Substitutions in an antibody Fv directed at an Amphi-Trp domain-containing protein from Halobacteriales

Target sequence: MSETTDFESELSRSEVAEYLHELANEFVDEEAPMTVPVGNKEVTLHPSPTVSCETSVTERSPMLGTDKEEVVVSLSWSPSNE

Starting Fv: VH: QVQLVQSGAEVKKPGSSVKVSCKASGGSIANRLNSWVRQAPGQGLEWMGWIQLKLRSTNYAQKFQGRVIITADESSNTAYMELNSLKSEDTAVYYCAKGTKLKTGSSVVSLNGIFVIWGQGTMVTVSS VL: DIVLTQTPLSLPVSLGDQASISCRSSQSLLYFDGNNRLHWYLQKPGQSPKLLIYKASNRVSGVPDRFSGSGSGTDFTLKISRVEAEDLGVYFCSQRGLFYTTTFGAGTKLELK

The predicted pose of the binder on its target:
């Protein structure tokens, strides 16, 4: 069974930086489950001590329209039970 | 639950410095923001800054930039606020404060930069 | 800098009255996540402030339901449906900006007539 919570918005670079800082606060708080804000929702997760991290960068130059650049950071783990 | 206990009242002369401590119990000082807020007698609340020890990040209100130093020591579970070049206008009660996570039905809300847990306050009097 | 303007600065009441306190922000406090970053605190004499309402309308657990917060963007209201003696003190609104910066309103003193 699979569930997805997602949200899309346009943010300034400063707002992106704040969101990343918020996620960093959740990772370093080892005394509580991780709370991830997704729009106006909060999703509770249970990271393992070691987390898989994959980073990919895409650079696109279409014939029509503008160039596009994308960074994807994928963080994954098997949930910690205790 | 996390509790914050601050150092005792201080009387200081203009031009000197004060360092107020804030000891946490029931949780680590290092896991969330440790914020400082002051209140002059009969006046409102004024945010001074915060530290996030594990991220080695600080942010100070512009009014205090250059005079305030906020630090923390994980081994003693204590945060500190140092205010230099004291003036009579710095006479105030100084509070440390932290956010926390609140359970709301089936979800949890993380309250960072929102002051849920407060120390008891430290009166600092600056007089000649 | 974001300025929060509270009105009134002093609010004399009788016990059992309804009370209403306004907080107006110089800039919208409705952020990209759909939340208003406006919070309400009560400070009773000789005590540290206590958080009552977070994100405009959410009561902290243990805060009586006679307290309600409303508003969005720049205009916010805290209402107390029936004032009790334990509700007397100074009420502050606050806003949380980017990178956890904070400003407070000047306060509204709720006091007996």
């Amino acid at each position: 069974m699979s569930e997805t919570t997602d949200f899309e918005s346009e943010l300034s670079r400063s707002e992106v930086a704040e969101y990343l800082h918020e996620l960093a606060n959740e990772f370093v708080d080892e005394e509580a489950p991780m709370t991830v804000p997704v729009g106006n929702k909060e999703v509770t997760l249970h990271p393992s001590p070691t987390v898989s991290c994959e980073t990919s960068v895409t650079e696109r130059s279409p014939m029509l329209g503008t160039d596009k650049e994308e960074v994807v950071v994928s963080l994954s783990w098997s949930p910690s039970n205790e | 639950q996390v509790q914050l206990v601050q150092s005792g009242a201080e009387v200081k002369k203009p031009g000197s410095s004060v360092k107020v401590s804030c000891k946490a119990s029931g949780g680590s000082i290092a896991n969330r923001l440790n914020s400082w807020v002051r209140q002059a007698p009969g006046q409102g609340l004024e945010w001074m800054g915060w530290i996030q020890l594990k991220l080695r990040s600080t942010n100070y209100a512009q009014k205090f930039q250059g005079r305030v130093i906020i630090t923390a020591d994980e081994s003693s579970n204590t945060a500190y606020m140092e205010l230099n070049s004291l003036k009579s206008e710095d006479t105030a009660v100084y509070y440390c404060a932290k956010g926390t996570k609140l359970k709301t039905g089936s979800s949890v809300v993380s309250l960072n930069g929102i002051f849920v847990i407060w120390g008891q306050g430290t009166m600092v009097t600056v007089s000649s | 800098d974001i300025v929060l303007t509270q009105t009134p600065l002093s609010l004399p009441v009788s016990l059992g009255d309804q009370a209403s306190i306004s907080c107006r922000s110089s800039q919208s406090l409705l952020y990209f996540d759909g939340n208003n970053r406006l919070h309400w605190y009560l400070q009773k004499p000789g005590q540290s402030p206590k958080l009552l309402i977070y994100k405009a309308s959410n009561r902290v657990s243990g805060v009586p339901d006679r307290f309600s917060g409303s508003g969005s963007g720049t205009d916010f209201t805290l209402k107390i449906s029936r004032v009790e003696a334990e509700d007397l003190g100074v009420y502050f609104c606050s806003q949380r900006g980017l990178f956890y910066t904070t400003t407070f309103g000047a306060g509204t003193k709720l006091e007996l007539k």

The site on the Amphi-Trp protein was strongly acidic. It comprised a helix face running from S14 to V28, the loop from D29 to P33, and strand and loop residues including T35, N40 and E42. Binder residues carry H: for the heavy chain or L: for the light chain, target residues have no prefix, and numbering is sequential along each chain. All structures and binding outcomes were computed rather than measured. Each round modified the current lead, initially the starting Fv, and was compared with it.

In round 1, H:L55Y/H:S107A was predicted to weaken binding. In CDR-H2, H:L55 had rested against A24, N25 and V28 of the helix. Tyrosine hydrogen-bonded to H21 and N25 but gave up V28, and neighboring H:K54 lost its bond to the V28 backbone. The new polar contacts may have been a poor exchange for the leucine's nonpolar fit. H:S107 in CDR-H3 had only grazed E42, and alanine made no lasting contact.

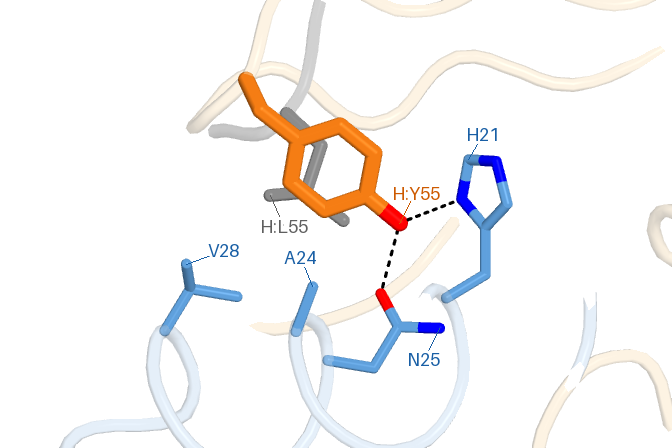
H:L55Y is shown with H21, A24, N25 and V28, with the old side chain in gray, the new one in orange and target residues in blue. Here and below, any dashes link polar atoms that lie close in one sampled model; the discussion ignores those that don't recur across predictions.

Round 2 tested H:V109K/H:S110E/L:F32L, which underperformed in silico. H:S110 in CDR-H3 had hydrogen-bonded to E26, whereas glutamate put a like charge beside that residue, a plausible source of the penalty. H:K109 remained at the fringe of E42, as valine had been. In CDR-L1, leucine preserved the contacts of L:F32 with L11 and E15.

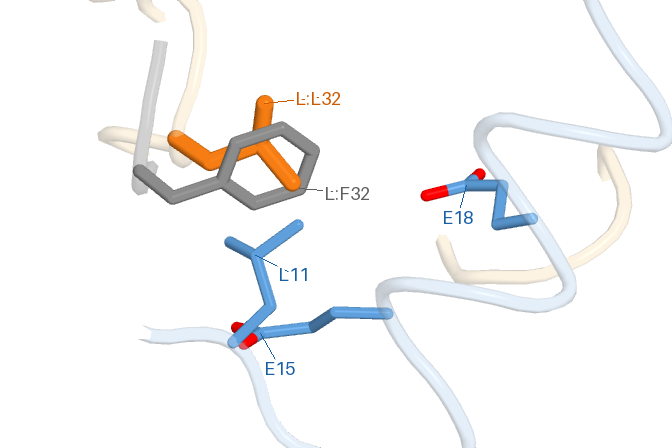
L:F32L is shown with L11, E15 and E18.

The round 3 variant, L:F32S/L:K55Y/L:L98A, scored below the current lead. Serine and alanine were too small to maintain the packing of L:F32 against L11 and E15 or of L:L98, in CDR-L3, against E15 and E18. Tyrosine abolished the salt bridge from L:K55 in CDR-L2 to E42, and L:F99 also lost its hold on E18. Any of these losses could have contributed.

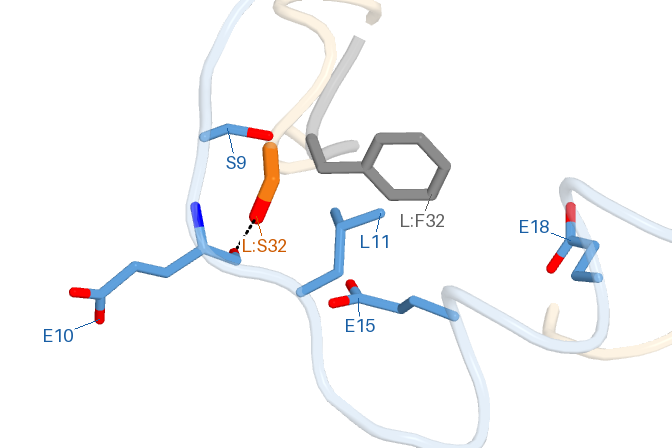
L:F32S is shown with S9, E10, L11, E15 and E18.

In round 4, H:Q52L/H:L55V underperformed in silico, and the complex could not be modelled reliably. Leucine could not supply the hydrogen bond from H:Q52 to N25, and valine offered less reach toward A24, N25 and V28. CDR-H2 may therefore have lost its footing on the helix, although no dependable structure was available to check this.

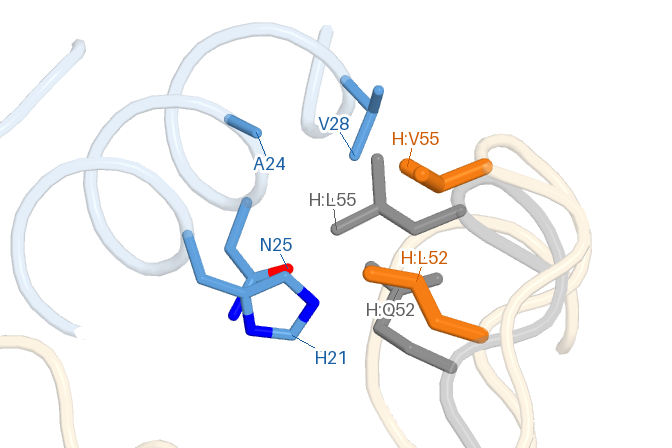
H:Q52L/H:L55V is shown with H21, A24, N25 and V28.

Round 5 introduced H:N31Y/L:F99Y and left predicted binding about the same. In CDR-H1, H:Y31 lay along D29, E30 and E31 and hydrogen-bonded to E30, where asparagine had bonded to E31. L:Y99 added contact with H21 but lacked the phenylalanine's backbone bond to E18. Gains and losses appeared to cancel, and the starting Fv remained the current lead.

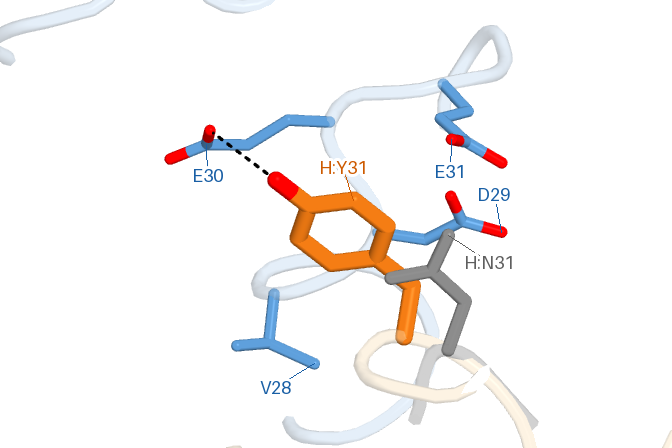
H:N31Y is shown with V28, D29, E30 and E31.

H:S28Y/H:V108A/L:F32L, in round 6, scored level with the current lead and was not retained. H:Y28 exchanged a backbone hydrogen bond to E31 for packing against it, and H:A108 was as peripheral as valine. L:L32 kept L11, lost E15 and formed a backbone bond to S9. The tolerance of L:F32L here suggested that the round 2 penalty came from the heavy chain.

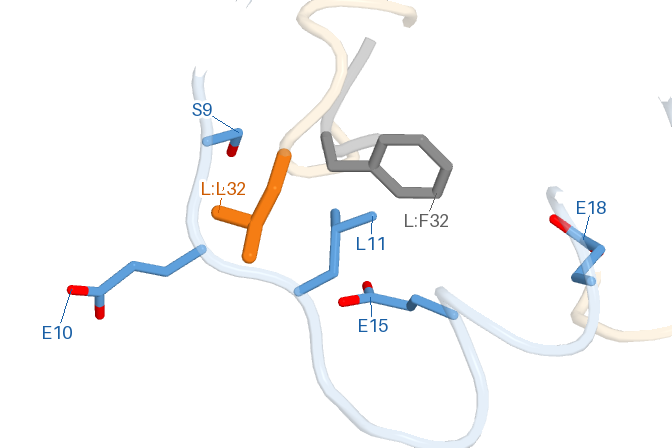
L:F32L is shown with S9, E10, L11, E15 and E18.

In round 7, H:G27N/H:L55F/L:N35E was predicted to weaken binding, and the variant's placement on the target was uncertain. H:G27 and L:N35 had been only marginally in contact with E31 and N40, respectively. Phenylalanine may have fitted poorly in the leucine's place on the helix, and glutamate added negative charge facing an acidic surface, but neither explanation could be confirmed.

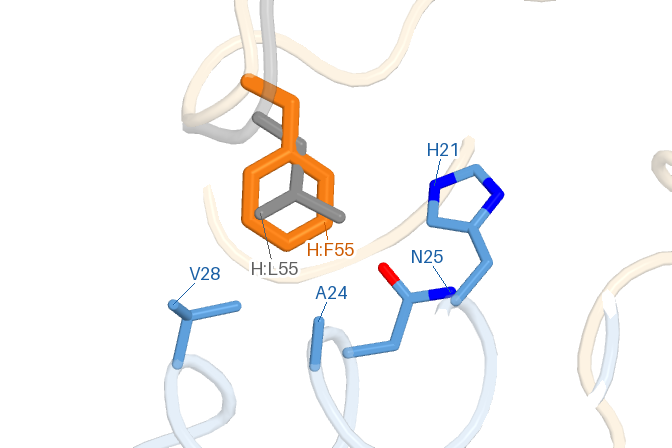
H:L55F is shown with H21, A24, N25 and V28.

Round 8 examined H:K54R/L:F99W, which performed on a par with the current lead in silico and was not kept. Arginine preserved the lysine's salt bridge to E30 and its hydrogen bond to the V28 backbone. Tryptophan retained the contacts with A17 and E18 and extended to H21, while L:L98 slipped off E18. Both positions seemed to accept a larger residue of similar chemistry.

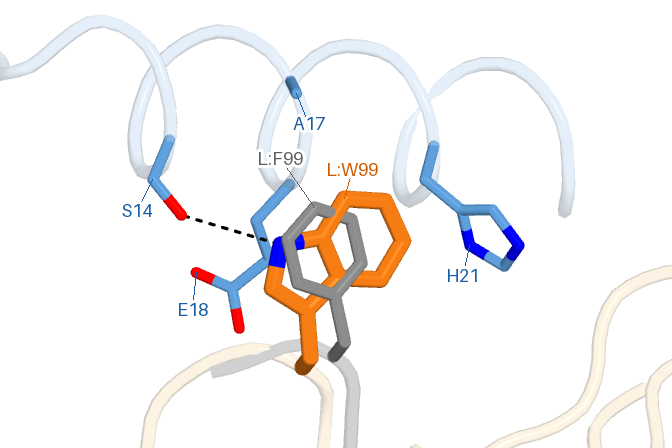
L:F99W is shown with S14, A17, E18 and H21.

The round 9 variant, H:V108L/H:N112L, scored above the current lead and replaced it. H:V108 had only skirted T35, E42 and T44, whereas the longer leucine reached the nonpolar ring of P33. H:L112 traded the asparagine's hydrogen bond to E22 for packing against N25. H:K101 gained a bond to T35, but L:Y100 lost its bonds to E22 and N25. Better nonpolar packing by CDR-H3 apparently outweighed the lost hydrogen bonds, though the two substitutions were not separated.

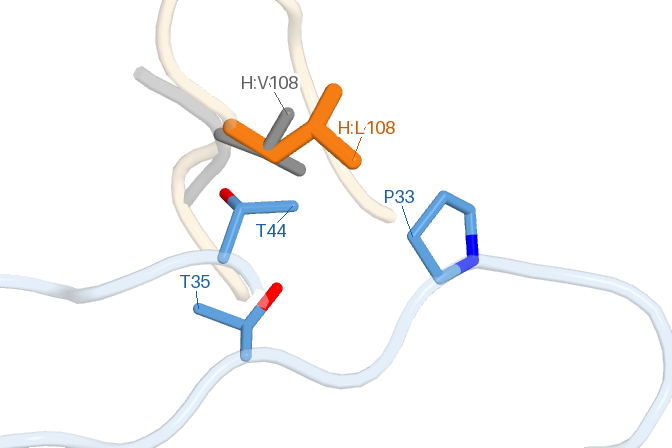
H:V108L is shown with P33, T35 and T44.

In round 10, H:S57E/L:D33M/L:N35K was predicted to strengthen binding and became the current lead. H:E57 kept the serine's hydrogen bond to H21 and added side-chain packing there. L:M33 gave up a backbone bond to N40 but reached the aromatic rings of F7 and Y19. L:K35 stayed against N40 and formed a salt bridge with E42. CDR-L1 had thus lost an acid and gained a base, which probably suited the acidic target.

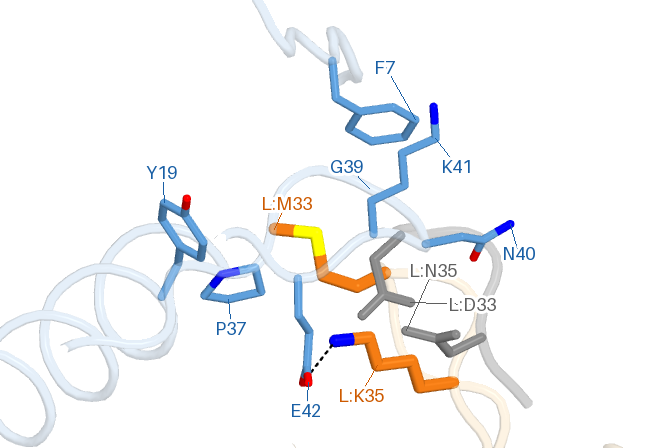
L:D33M/L:N35K is shown with F7, Y19, G39, N40 and E42.

Round 11 tested H:N31I/H:L108Y/L:F99Y, which scored below the current lead. Isoleucine lay against D29 and E31 but could not reproduce the asparagine's hydrogen bond to E31. H:Y108 kept P33 and added a backbone bond to T44. L:Y99 retained H21 but lost A17 and E18, and the salt bridge from H:R32 to E31 disappeared. Because L:F99Y had also been part of a neutral variant in round 5, it could not be assigned the penalty alone.

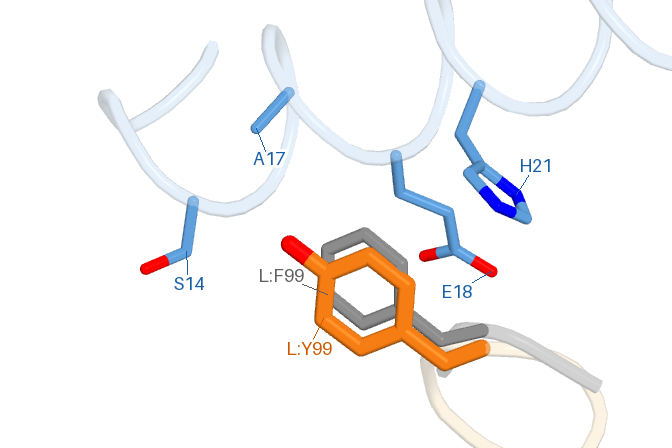
L:F99Y is shown with S14, A17, E18 and H21.

H:L55S/L:R37E/L:G97F, in round 12, underperformed by a wide margin in silico and yielded no trustworthy model of the complex. L:R37 in CDR-L1 had formed salt bridges with E18 and E22, so glutamate would be expected to turn attraction into repulsion. Serine removed the nonpolar bulk of H:L55, and phenylalanine may have crowded the space near E18 that L:G97 had left open.

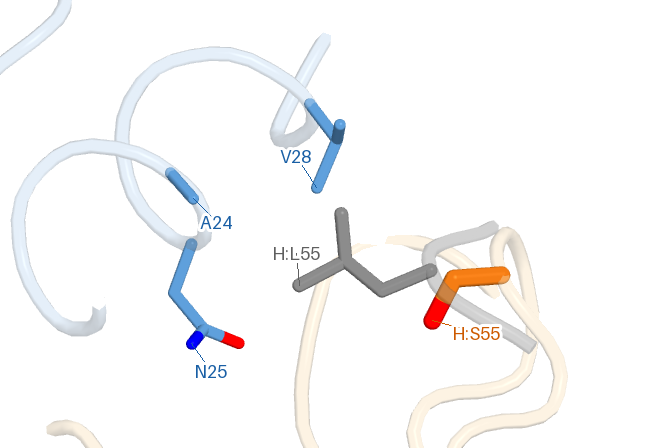
H:L55S is shown with A24, N25 and V28, with the variant superimposed on the pose of the earlier design.

In round 13, H:N31S/L:M33D/L:K35E was predicted to weaken binding substantially. H:S31 hydrogen-bonded to D29 instead of E31. L:D33 regained the backbone bond to N40 but lacked the methionine's contacts with F7, Y19 and G39. L:E35 still lay against N40, without the salt bridge to E42. Placing two acids in CDR-L1, facing a negatively charged target, was a likely cause.

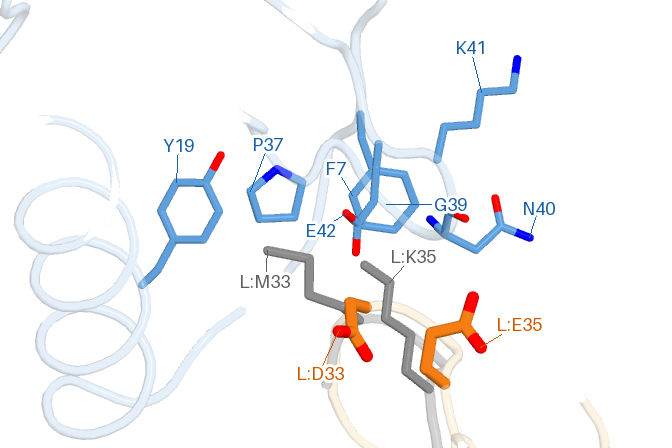
L:M33D/L:K35E is shown with F7, Y19, G39, N40 and E42.

The round 14 variant, H:G27Y/L:M33D/L:L98Y, outperformed the current lead in silico and was carried forward. H:Y27 laid a ring against E31, which glycine had scarcely reached. L:Y98 covered S14, E15 and E18, where leucine had engaged only E18. The added surface apparently outweighed the retreat of L:D33 from F7 and Y19 and the loss of the salt bridge from L:K35 to E42. Since L:M33D appeared here too, the round 13 penalty more probably arose from L:K35E, H:N31S or the pairing of acids.

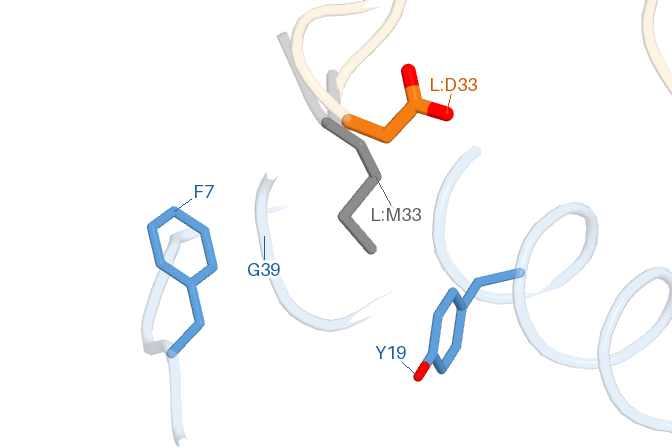
L:M33D is shown with F7, Y19 and G39.

In round 15, H:G26L/L:D33N/L:G97Q scored below the current lead. H:L26 and L:Q97 stayed as peripheral to E31 and E18 as the glycines had been, and L:N33 moved against G39. Elsewhere, L:F32 lost E15 and E18, and H:N31 lost E30. The contacts at the substituted positions did not explain the result, although replacing glycines may have altered the loop conformations.

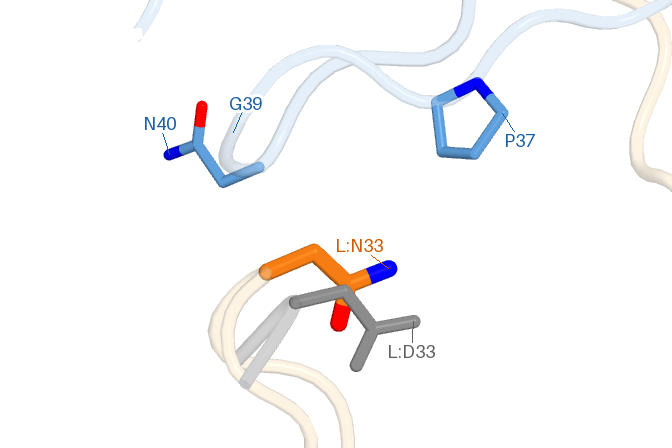
L:D33N is shown with P37, G39 and N40.

The round 14 design was the best overall, scoring far above the starting Fv with a confidently predicted interface. It carried H:G27Y/H:S57E/H:V108L/H:N112L/L:N35K/L:L98Y, with L:D33 restored.

Final Fv: VH: QVQLVQSGAEVKKPGSSVKVSCKASGYSIANRLNSWVRQAPGQGLEWMGWIQLKLRETNYAQKFQGRVIITADESSNTAYMELNSLKSEDTAVYYCAKGTKLKTGSSLVSLLGIFVIWGQGTMVTVSS VL: DIVLTQTPLSLPVSLGDQASISCRSSQSLLYFDGKNRLHWYLQKPGQSPKLLIYKASNRVSGVPDRFSGSGSGTDFTLKISRVEAEDLGVYFCSQRGYFYTTTFGAGTKLELK

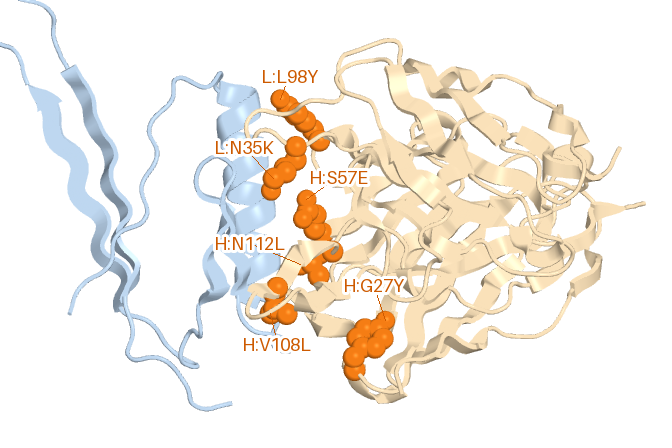
The final complex is shown with the target in pale blue, the binder in pale orange and side chains that differ from the start as orange spheres.

Overall, the predictions favored basic residues facing the target's carboxylates: L:R37 and L:R96 at E18 and E22, H:K101 at E26 and D29, H:R32 at D29, H:K54 at E30 and L:K55 at E42. They also favored lysine at L:35 beside N40, and neutral hydrogen-bonding residues at H:31 and H:110, beside E31 and E26. Aromatic rings at L:32 and L:98 to L:100 covered the helix and neighboring L11, while H:Y27 met E31 and H:L108 met P33. Leucine appeared best at H:55, against A24, N25 and V28, as every variant replacing it scored lower.

The predictions argued against acids at H:110, L:35 and L:37, very small side chains at L:32 and L:98, and replacement of L:G97. An acid was accommodated at H:57, where its partner was H21. Because every round combined substitutions, these preferences were inferences from groups of changes.